A methionine lies between a lysine and a valine on a helical face of the SiaC family regulatory phosphoprotein domain-containing protein from Persicobacter. That face is the target of a nanobody. The structures here are modeled rather than measured, so read every effect on binding as a prediction.

Target sequence: MRFVGRSIPEDARAFFTKVTDWLKEYLENPAPTTRVIFQLEYMNTSSSKCFVDMLKMLEVVHQDATDVTLVWYYDEEDEDMEDTGEDFKNMFEFPVELRGVDDLLQRPFDL

Starting nanobody: QVQLVESGGGLVQAGGSLRLSCTASGRTLSDFVMAWFRQAPGKEREFLATVNTSGDFMYYMDSVKGRFTISRDKGKNTVYLQMDSLKPEDTAVYYCTAVSIYRKSGRYWGQGTQVTVSS

Predicted structure:
């Protein structure tokens, strides 16, 4: 599962519904491991809340329904996204890995 | 900072029903993902069901799917577990847990309530 680019939804309710609908479908038949990949340049407050709600649902089922890991890619020169990644690393019980890169949006990582 | 109290446990015959409640003191649960776990003697704690912050998405382990229902109340300080078609294998201490979407600390646990299902 991968999130790429800028997360600035104008309709937060529609975005939240889209994420939760995906999660409902996925958890009917979850893989033994679930890798969540973030390659975001920016994430506004409303999308941050939506992502955290999804990740907290995954945290609850971590090691029971699926083994969860999060990989947070950020522009190595972007201190704000690095700090946000550090906040995420401290927020969850599943492993969170931070990776600073210089080609953030030039390719998908962890294929 | 959040204290959770489970209630509604007890002794019930197989095939019976119980409704567990989990109530937060001094705070609403609107910003929490809520879940129920259980632990039988000599076994590891087992995840059962969870509900997201808005209450519109629930997930159940297969062992309880169709028999148990997790829900939140309108006041947003209580979460329920309706348990139907109970089996002796459901005998355990039942725990609720609250996971904050804003806090960096771990999850909060209640003290548990005993459920005993007799055959």
């Amino acid at each position: 599962m991968r999130f790429v680019g800028r997360s600035i939804p104008e309709d937060a309710r529609a975005f939240f519904t889209k994420v939760t609908d995906w999660l409902k479908e996925y958890l009917e038949n979850p893989a033994p491991t679930t890798r969540v990949i973030f390659q975001l340049e920016y994430m506004n407050t409303s999308s941050s809340k939506c992502f955290v709600d999804m990740l907290k649902m995954l945290e609850v089922v971590h090691q029971d329904a699926t083994d969860v890991t999060l990989v947070w890619y950020y522009d190595e020169e972007d201190e704000d996204m690095e700090d946000t990644g550090e906040d995420f690393k401290n927020m969850f019980e599943f492993p969170v890995e931070l990776r600073g890169v210089d080609d953030l949006l030039q390719r998908p990582f962890d294929l | 900072q959040v204290q959770l109290v489970e209630s509604g446990g007890g002794l019930v015959q197989a095939g019976g029903s119980l409704r567990l409640s989990c109530t937060a003191s001094g705070r609403t649960l609107s910003d929490f993902v809520m879940a129920w776990f259980r632990q039988a003697p000599g076994k590891e704690r087992e995840f059962l069901a969870t509900v997201n912050t808005s209450g519109d998405f629930m997930y159940y382990m297969d062992s309880v799917k169709g028999r148990f229902t997790i829900s939140r109340d309108k006041g947003k300080n209580t979460v329920y577990l309706q348990m139907d078609s109970l089996k002796p294998e459901d005998t355990a201490v039942y725990y609720c847990t609250a996971v904050s979407i804003y806090r960096k600390s771990g999850r909060y646990w209640g003290q548990g309530t005993q459920v005993t299902v007799s055959s």

Numbering runs sequentially along each chain, not by an antibody scheme. Every swap is in the binder, and each mutant is built on the best design so far. At the outset, the binder's CDR2 loop covers target K24, L27 and M57, while CDR3 reaches target K56, N90 and E93.

## Mutant 1

Is Y102W with R103W worth synthesizing for tighter binding? Probably not; predicted binding looks unchanged. In CDR3, W102 only grazes target M91, and W103 makes a backbone hydrogen bond to target K56, which the arginine merely brushed. The large rings seem to find little to grip, and neither is kept.

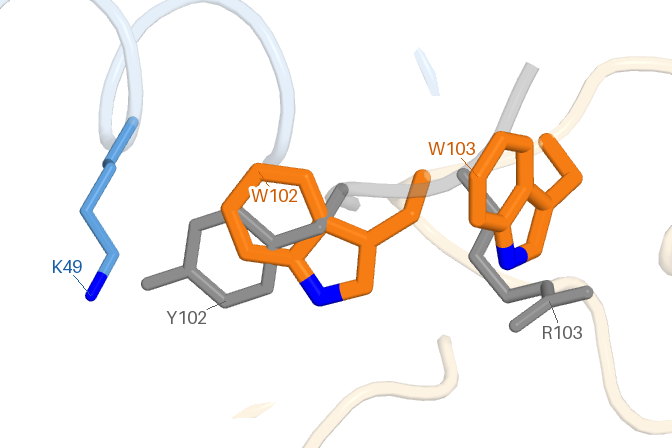
R103W and Y102W near target K49, with old side chains gray, new ones orange and target residues blue. Here and below, any dashes link polar atoms that lie close in one sampled model; the text goes by what most predictions agree on, which may be fewer bonds.

## Mutant 2

Do N52K, K104Y and G106Y push affinity up or down? Far down, by prediction. Binder N52 had rested on target M57 and binder K104 on target N90. The mutant has no reliable placement, so its contacts cannot explain the loss.

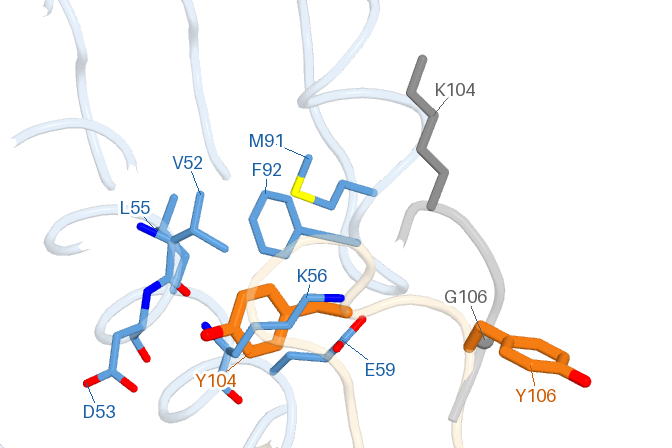
K104Y and G106Y laid onto the earlier pose, near target K56, E59, M91 and F92.

## Mutant 3

Are T50I and I101H favorable for binding? Yes, they are predicted to be, and both carry forward. In CDR2, I50 meets target M57 and V60 as threonine did, but its wholly nonpolar side chain plausibly suits them better. In CDR3, H101 touches target K56 more lightly than isoleucine did. The pose shifts, bringing framework F37 onto target V60 and framework R45 into a salt bridge with target D64. Neither swap can take sole credit.

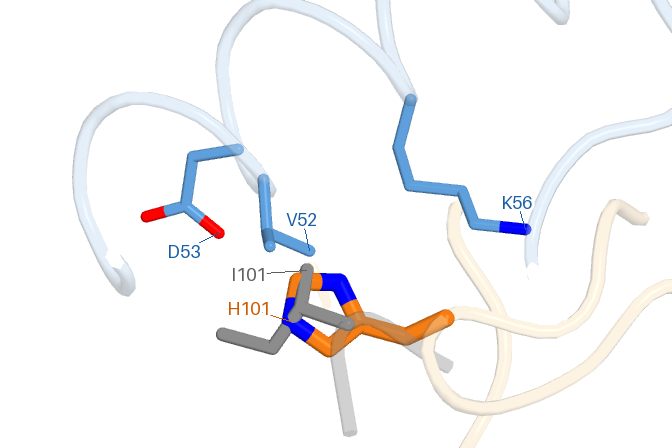
I101H beside target V52, D53 and K56.

## Mutant 4

Is K104R with S105P and G106Y an upgrade? No, it is a large predicted downgrade, with no dependable pose. This CDR3 stretch had hydrogen-bonded through its backbone to target N90 and E93. Adding proline and removing glycine may deny it the shape those bonds need.

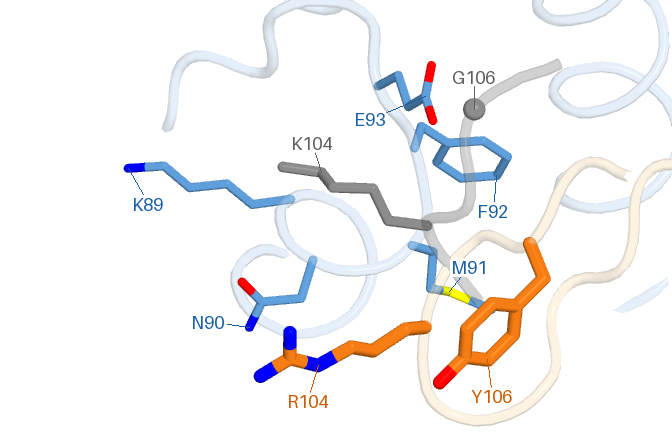
K104R and G106Y near target N90, F92 and E93.

## Mutant 5

Does F57Y with Y59R and R103Y outperform the best design so far? No, it is expected to underperform badly. Binder F57 and Y59 had covered target T20, K24, L27 and M57. A charged arginine may suit that partly greasy patch poorly, but the model settles on no pose to check.

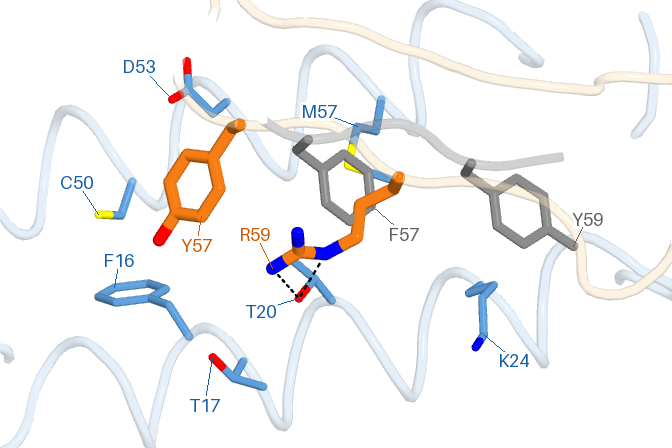
Y59R and F57Y near target T20, K24 and M57.

## Mutant 6

Is Y59F with H101F worth making? Yes, likely: predicted binding improves, and both swaps are kept. Binder F59 gives up hydrogen bonds to target K24 and E28 but still lies against target K24 and L27. Binder F101 presses on target V52 and D53, which histidine only skimmed. That firmer fit may outweigh the lost bonds.

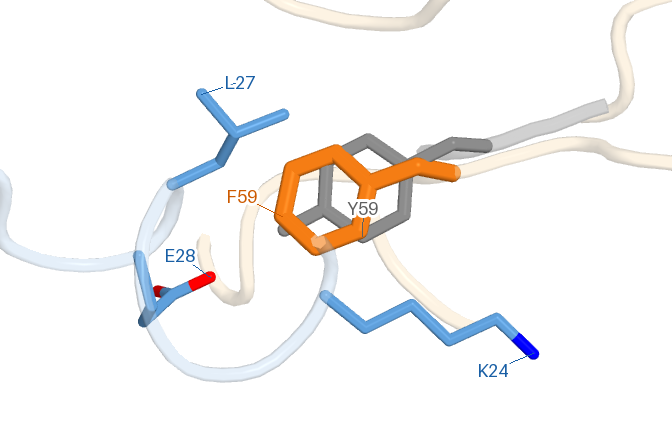
Y59F beside target K24, L27 and E28.

## Mutant 7

Which way do F57L, F101I and K104R move affinity? Sharply down, in the model. Binder L57 loses touch with target F16 and K24, and I101 trades target V52 and D53 for K56. Binder R104 keeps lysine's partners and adds a hydrogen bond to the backbone of target F92, which does not rescue the mutant.

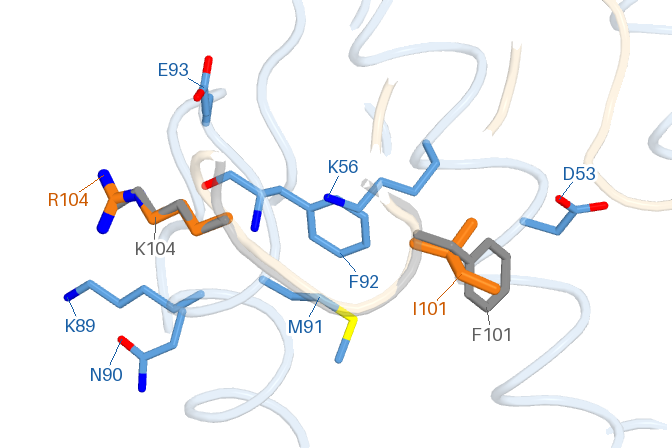
K104R and F101I near target D53, K56, N90 and F92.

## Mutant 8

Could F57N, M58T and F59Y be favorable together? Yes, they are predicted to help, and all carry forward. Binder N57 exchanges broad nonpolar contact for a hydrogen bond to target K24, while T58, like methionine, hardly reaches that lysine. The restored Y59 now extends to target L23 and M57, perhaps using room freed by the smaller asparagine. Framework K65 also gains contact with target E28.

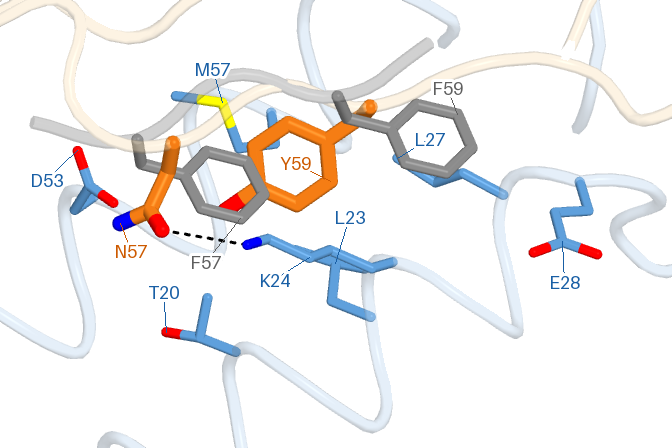
F59Y and F57N among target L23, K24, L27 and M57.

## Mutant 9

Is I50F with S105N an upgrade? No, the model makes it a downgrade. Binder F50 still meets target M57 and V60, but binder V33 loses both, suggesting that the ring crowds its neighbors. A backbone hydrogen bond from binder N105 to target E93 does not compensate.

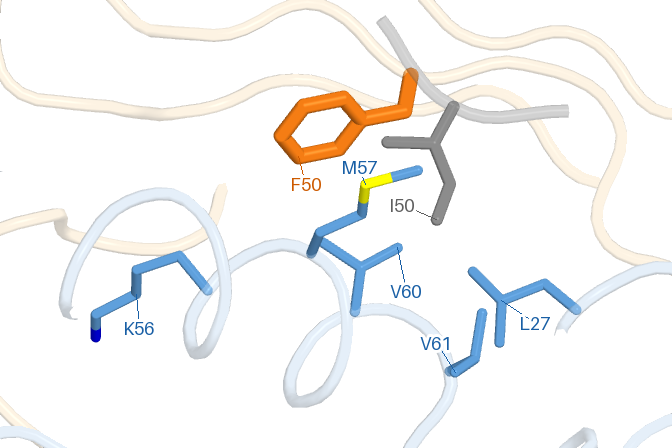
I50F beside target M57, V60 and V61.

## Mutant 10

Does Y102F with R103M outperform the best design so far? No, they are predicted to perform alike, so neither swap stays. Binder F102 has no lasting contact, where tyrosine had little. Binder M103 retains the bond to target K56, which uses the binder's backbone and so apparently does not need arginine.

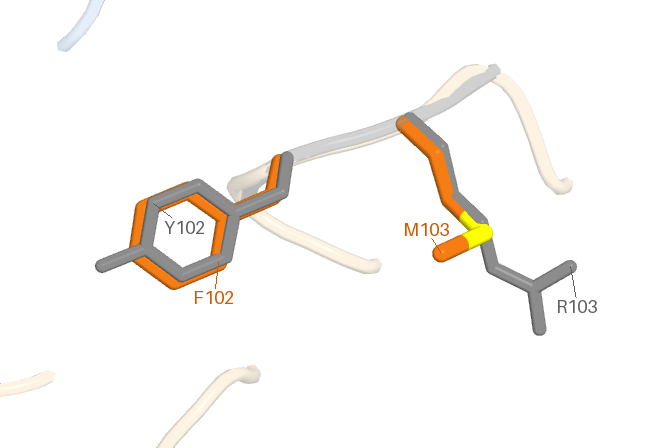
R103M and Y102F, with no target residue close enough to draw.

## Mutant 11

Is I50T with N57M worth synthesizing? No, it probably binds far worse. Binder T50 no longer reaches target V60, and the new methionine leans on target T20 instead of hydrogen-bonding to target K24. Either loss could matter.

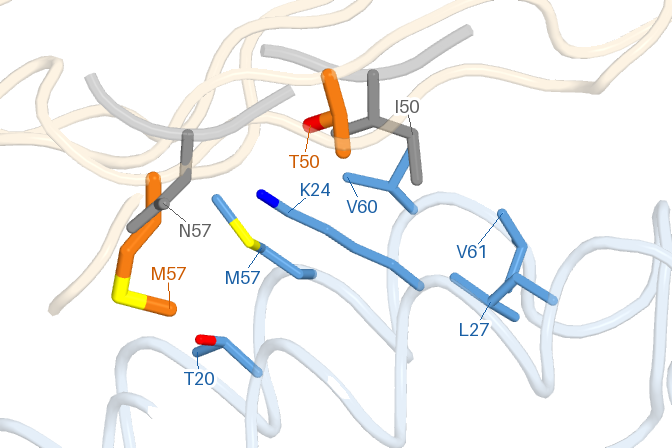
I50T and N57M near target T20, K24, M57 and V60.

## Mutant 12

Do I50V, K104R and R107W raise or lower affinity? They are predicted to lower it greatly. Binder V50 and R104 keep the same partners, but W107 cannot replace arginine's salt bridge to target D64 or its hydrogen bond to the backbone of target V60. The pose shifts and framework F37 leaves both residues, possibly because that anchor is gone.

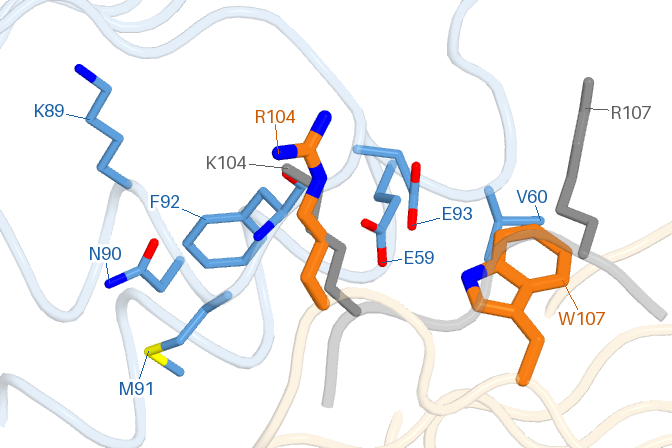
K104R and R107W near target E59, V60, N90 and F92.

## Mutant 13

Are V33H, T58W and R107Y a favorable set? No, they are strongly unfavorable in the model, which finds no convincing pose. Binder V33, in CDR1, had fitted against target M57 and V60, where histidine may be too large and polar. Removing binder R107 again removes a charged partner for target D64.

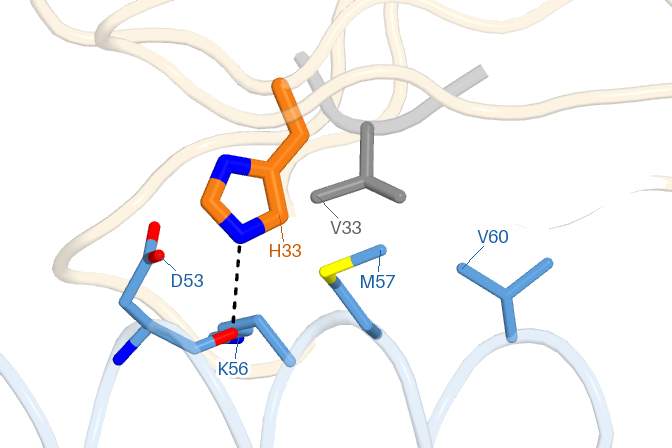
V33H beside target K56, M57 and V60.

## Mutant 14

Is A35L with S105K an upgrade? No, it is a steep predicted downgrade. Binder A35 only brushed target V60, as binder S105 did target E93. Leucine may lack room, but with the placement uncertain, the cause stays open.

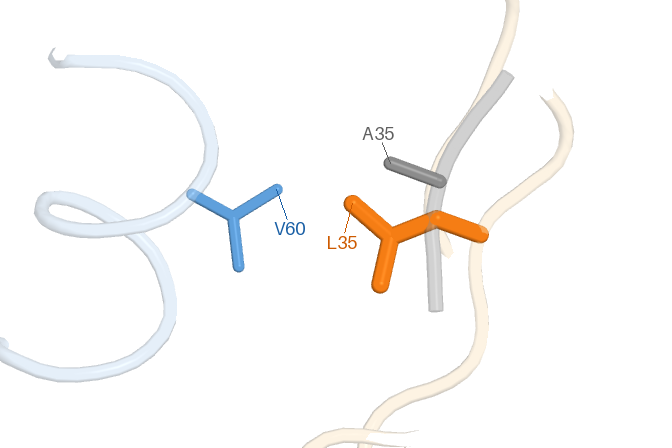
A35L beside target V60.

## Mutant 15

Does N57L with F101I and K104R beat the best design so far? No, it is expected to fall far short. Binder L57 touches more of the target but cannot hydrogen-bond to target K24. Binder I101 leaves target V52 and D53, and R104 leaves target F92 and E93. The framework salt bridge to target D64 also disappears.

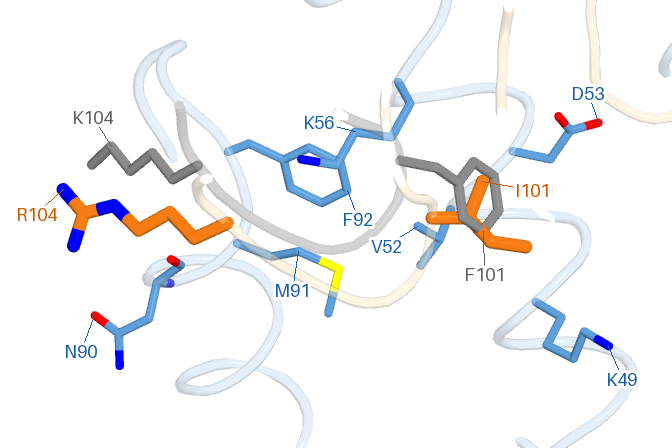
K104R and F101I near target V52, D53, K56 and N90.

## Mutant 16

Is F101K with Y102R worth making? No, predicted binding is much worse, and no stable pose emerges. The binder loses the ring that lay on target V52, D53 and K56. The added positive charges may also be repelled by target K49 and K56.

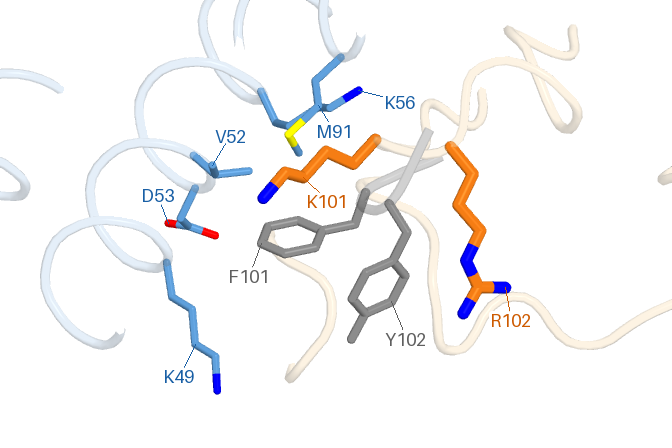
F101K and Y102R laid onto the earlier pose, near target K49, V52 and K56.

## Mutant 17

Do N52V, N57E and K104W send affinity up or down? Far down, by prediction. The replaced residues had touched target M57, K24 and the N90 to E93 stretch, respectively. Glutamate might seem a natural partner for target K24, but the mutant cannot be placed reliably, and no single swap can be blamed.

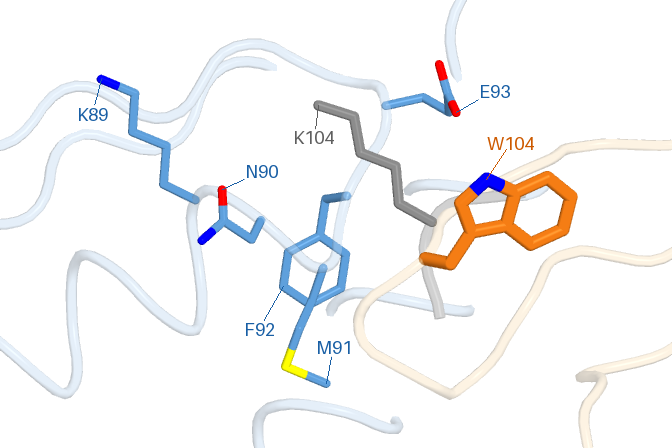
K104W near target N90, M91, F92 and E93.

## The overall best

Mutant 8 is the overall best, with a confidently modeled interface and far better predicted binding than the start. Its net swaps are T50I, F57N, M58T and I101F.

Final nanobody: QVQLVESGGGLVQAGGSLRLSCTASGRTLSDFVMAWFRQAPGKEREFLAIVNTSGDNTYYMDSVKGRFTISRDKGKNTVYLQMDSLKPEDTAVYYCTAVSFYRKSGRYWGQGTQVTVSS

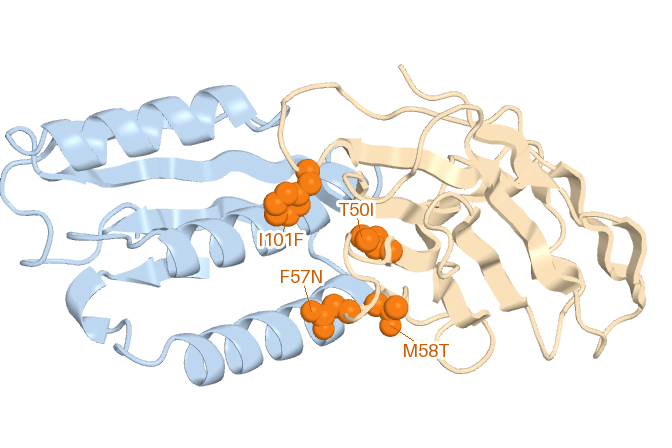
The final complex, with the target pale blue, the binder pale orange and side chains that differ from the start as orange spheres.

## What this target wants

The predictions favor modest nonpolar side chains, binder V33 and I50, over target M57 and V60. Flanking them, they favor aromatic rings: binder Y59 on target L23 and L27, and binder F101 on target V52, D53 and K56. Around the rim, they favor polar partners: binder N57 for target K24, K65 for target E28, and R45 and R107 for target D64. Binder positions 102 and 103 tolerate some change, without predicted gain.

The predictions argue against extra bulk at binder positions 33, 35 and 50, positive charge at 101, and losing R107. They also favor leaving binder K104 and G106 alone along target N90 to E93, since every mutant altering either fares far worse, even with a lysine-to-arginine swap. Because the swaps always come in groups, each single-position preference remains an inference.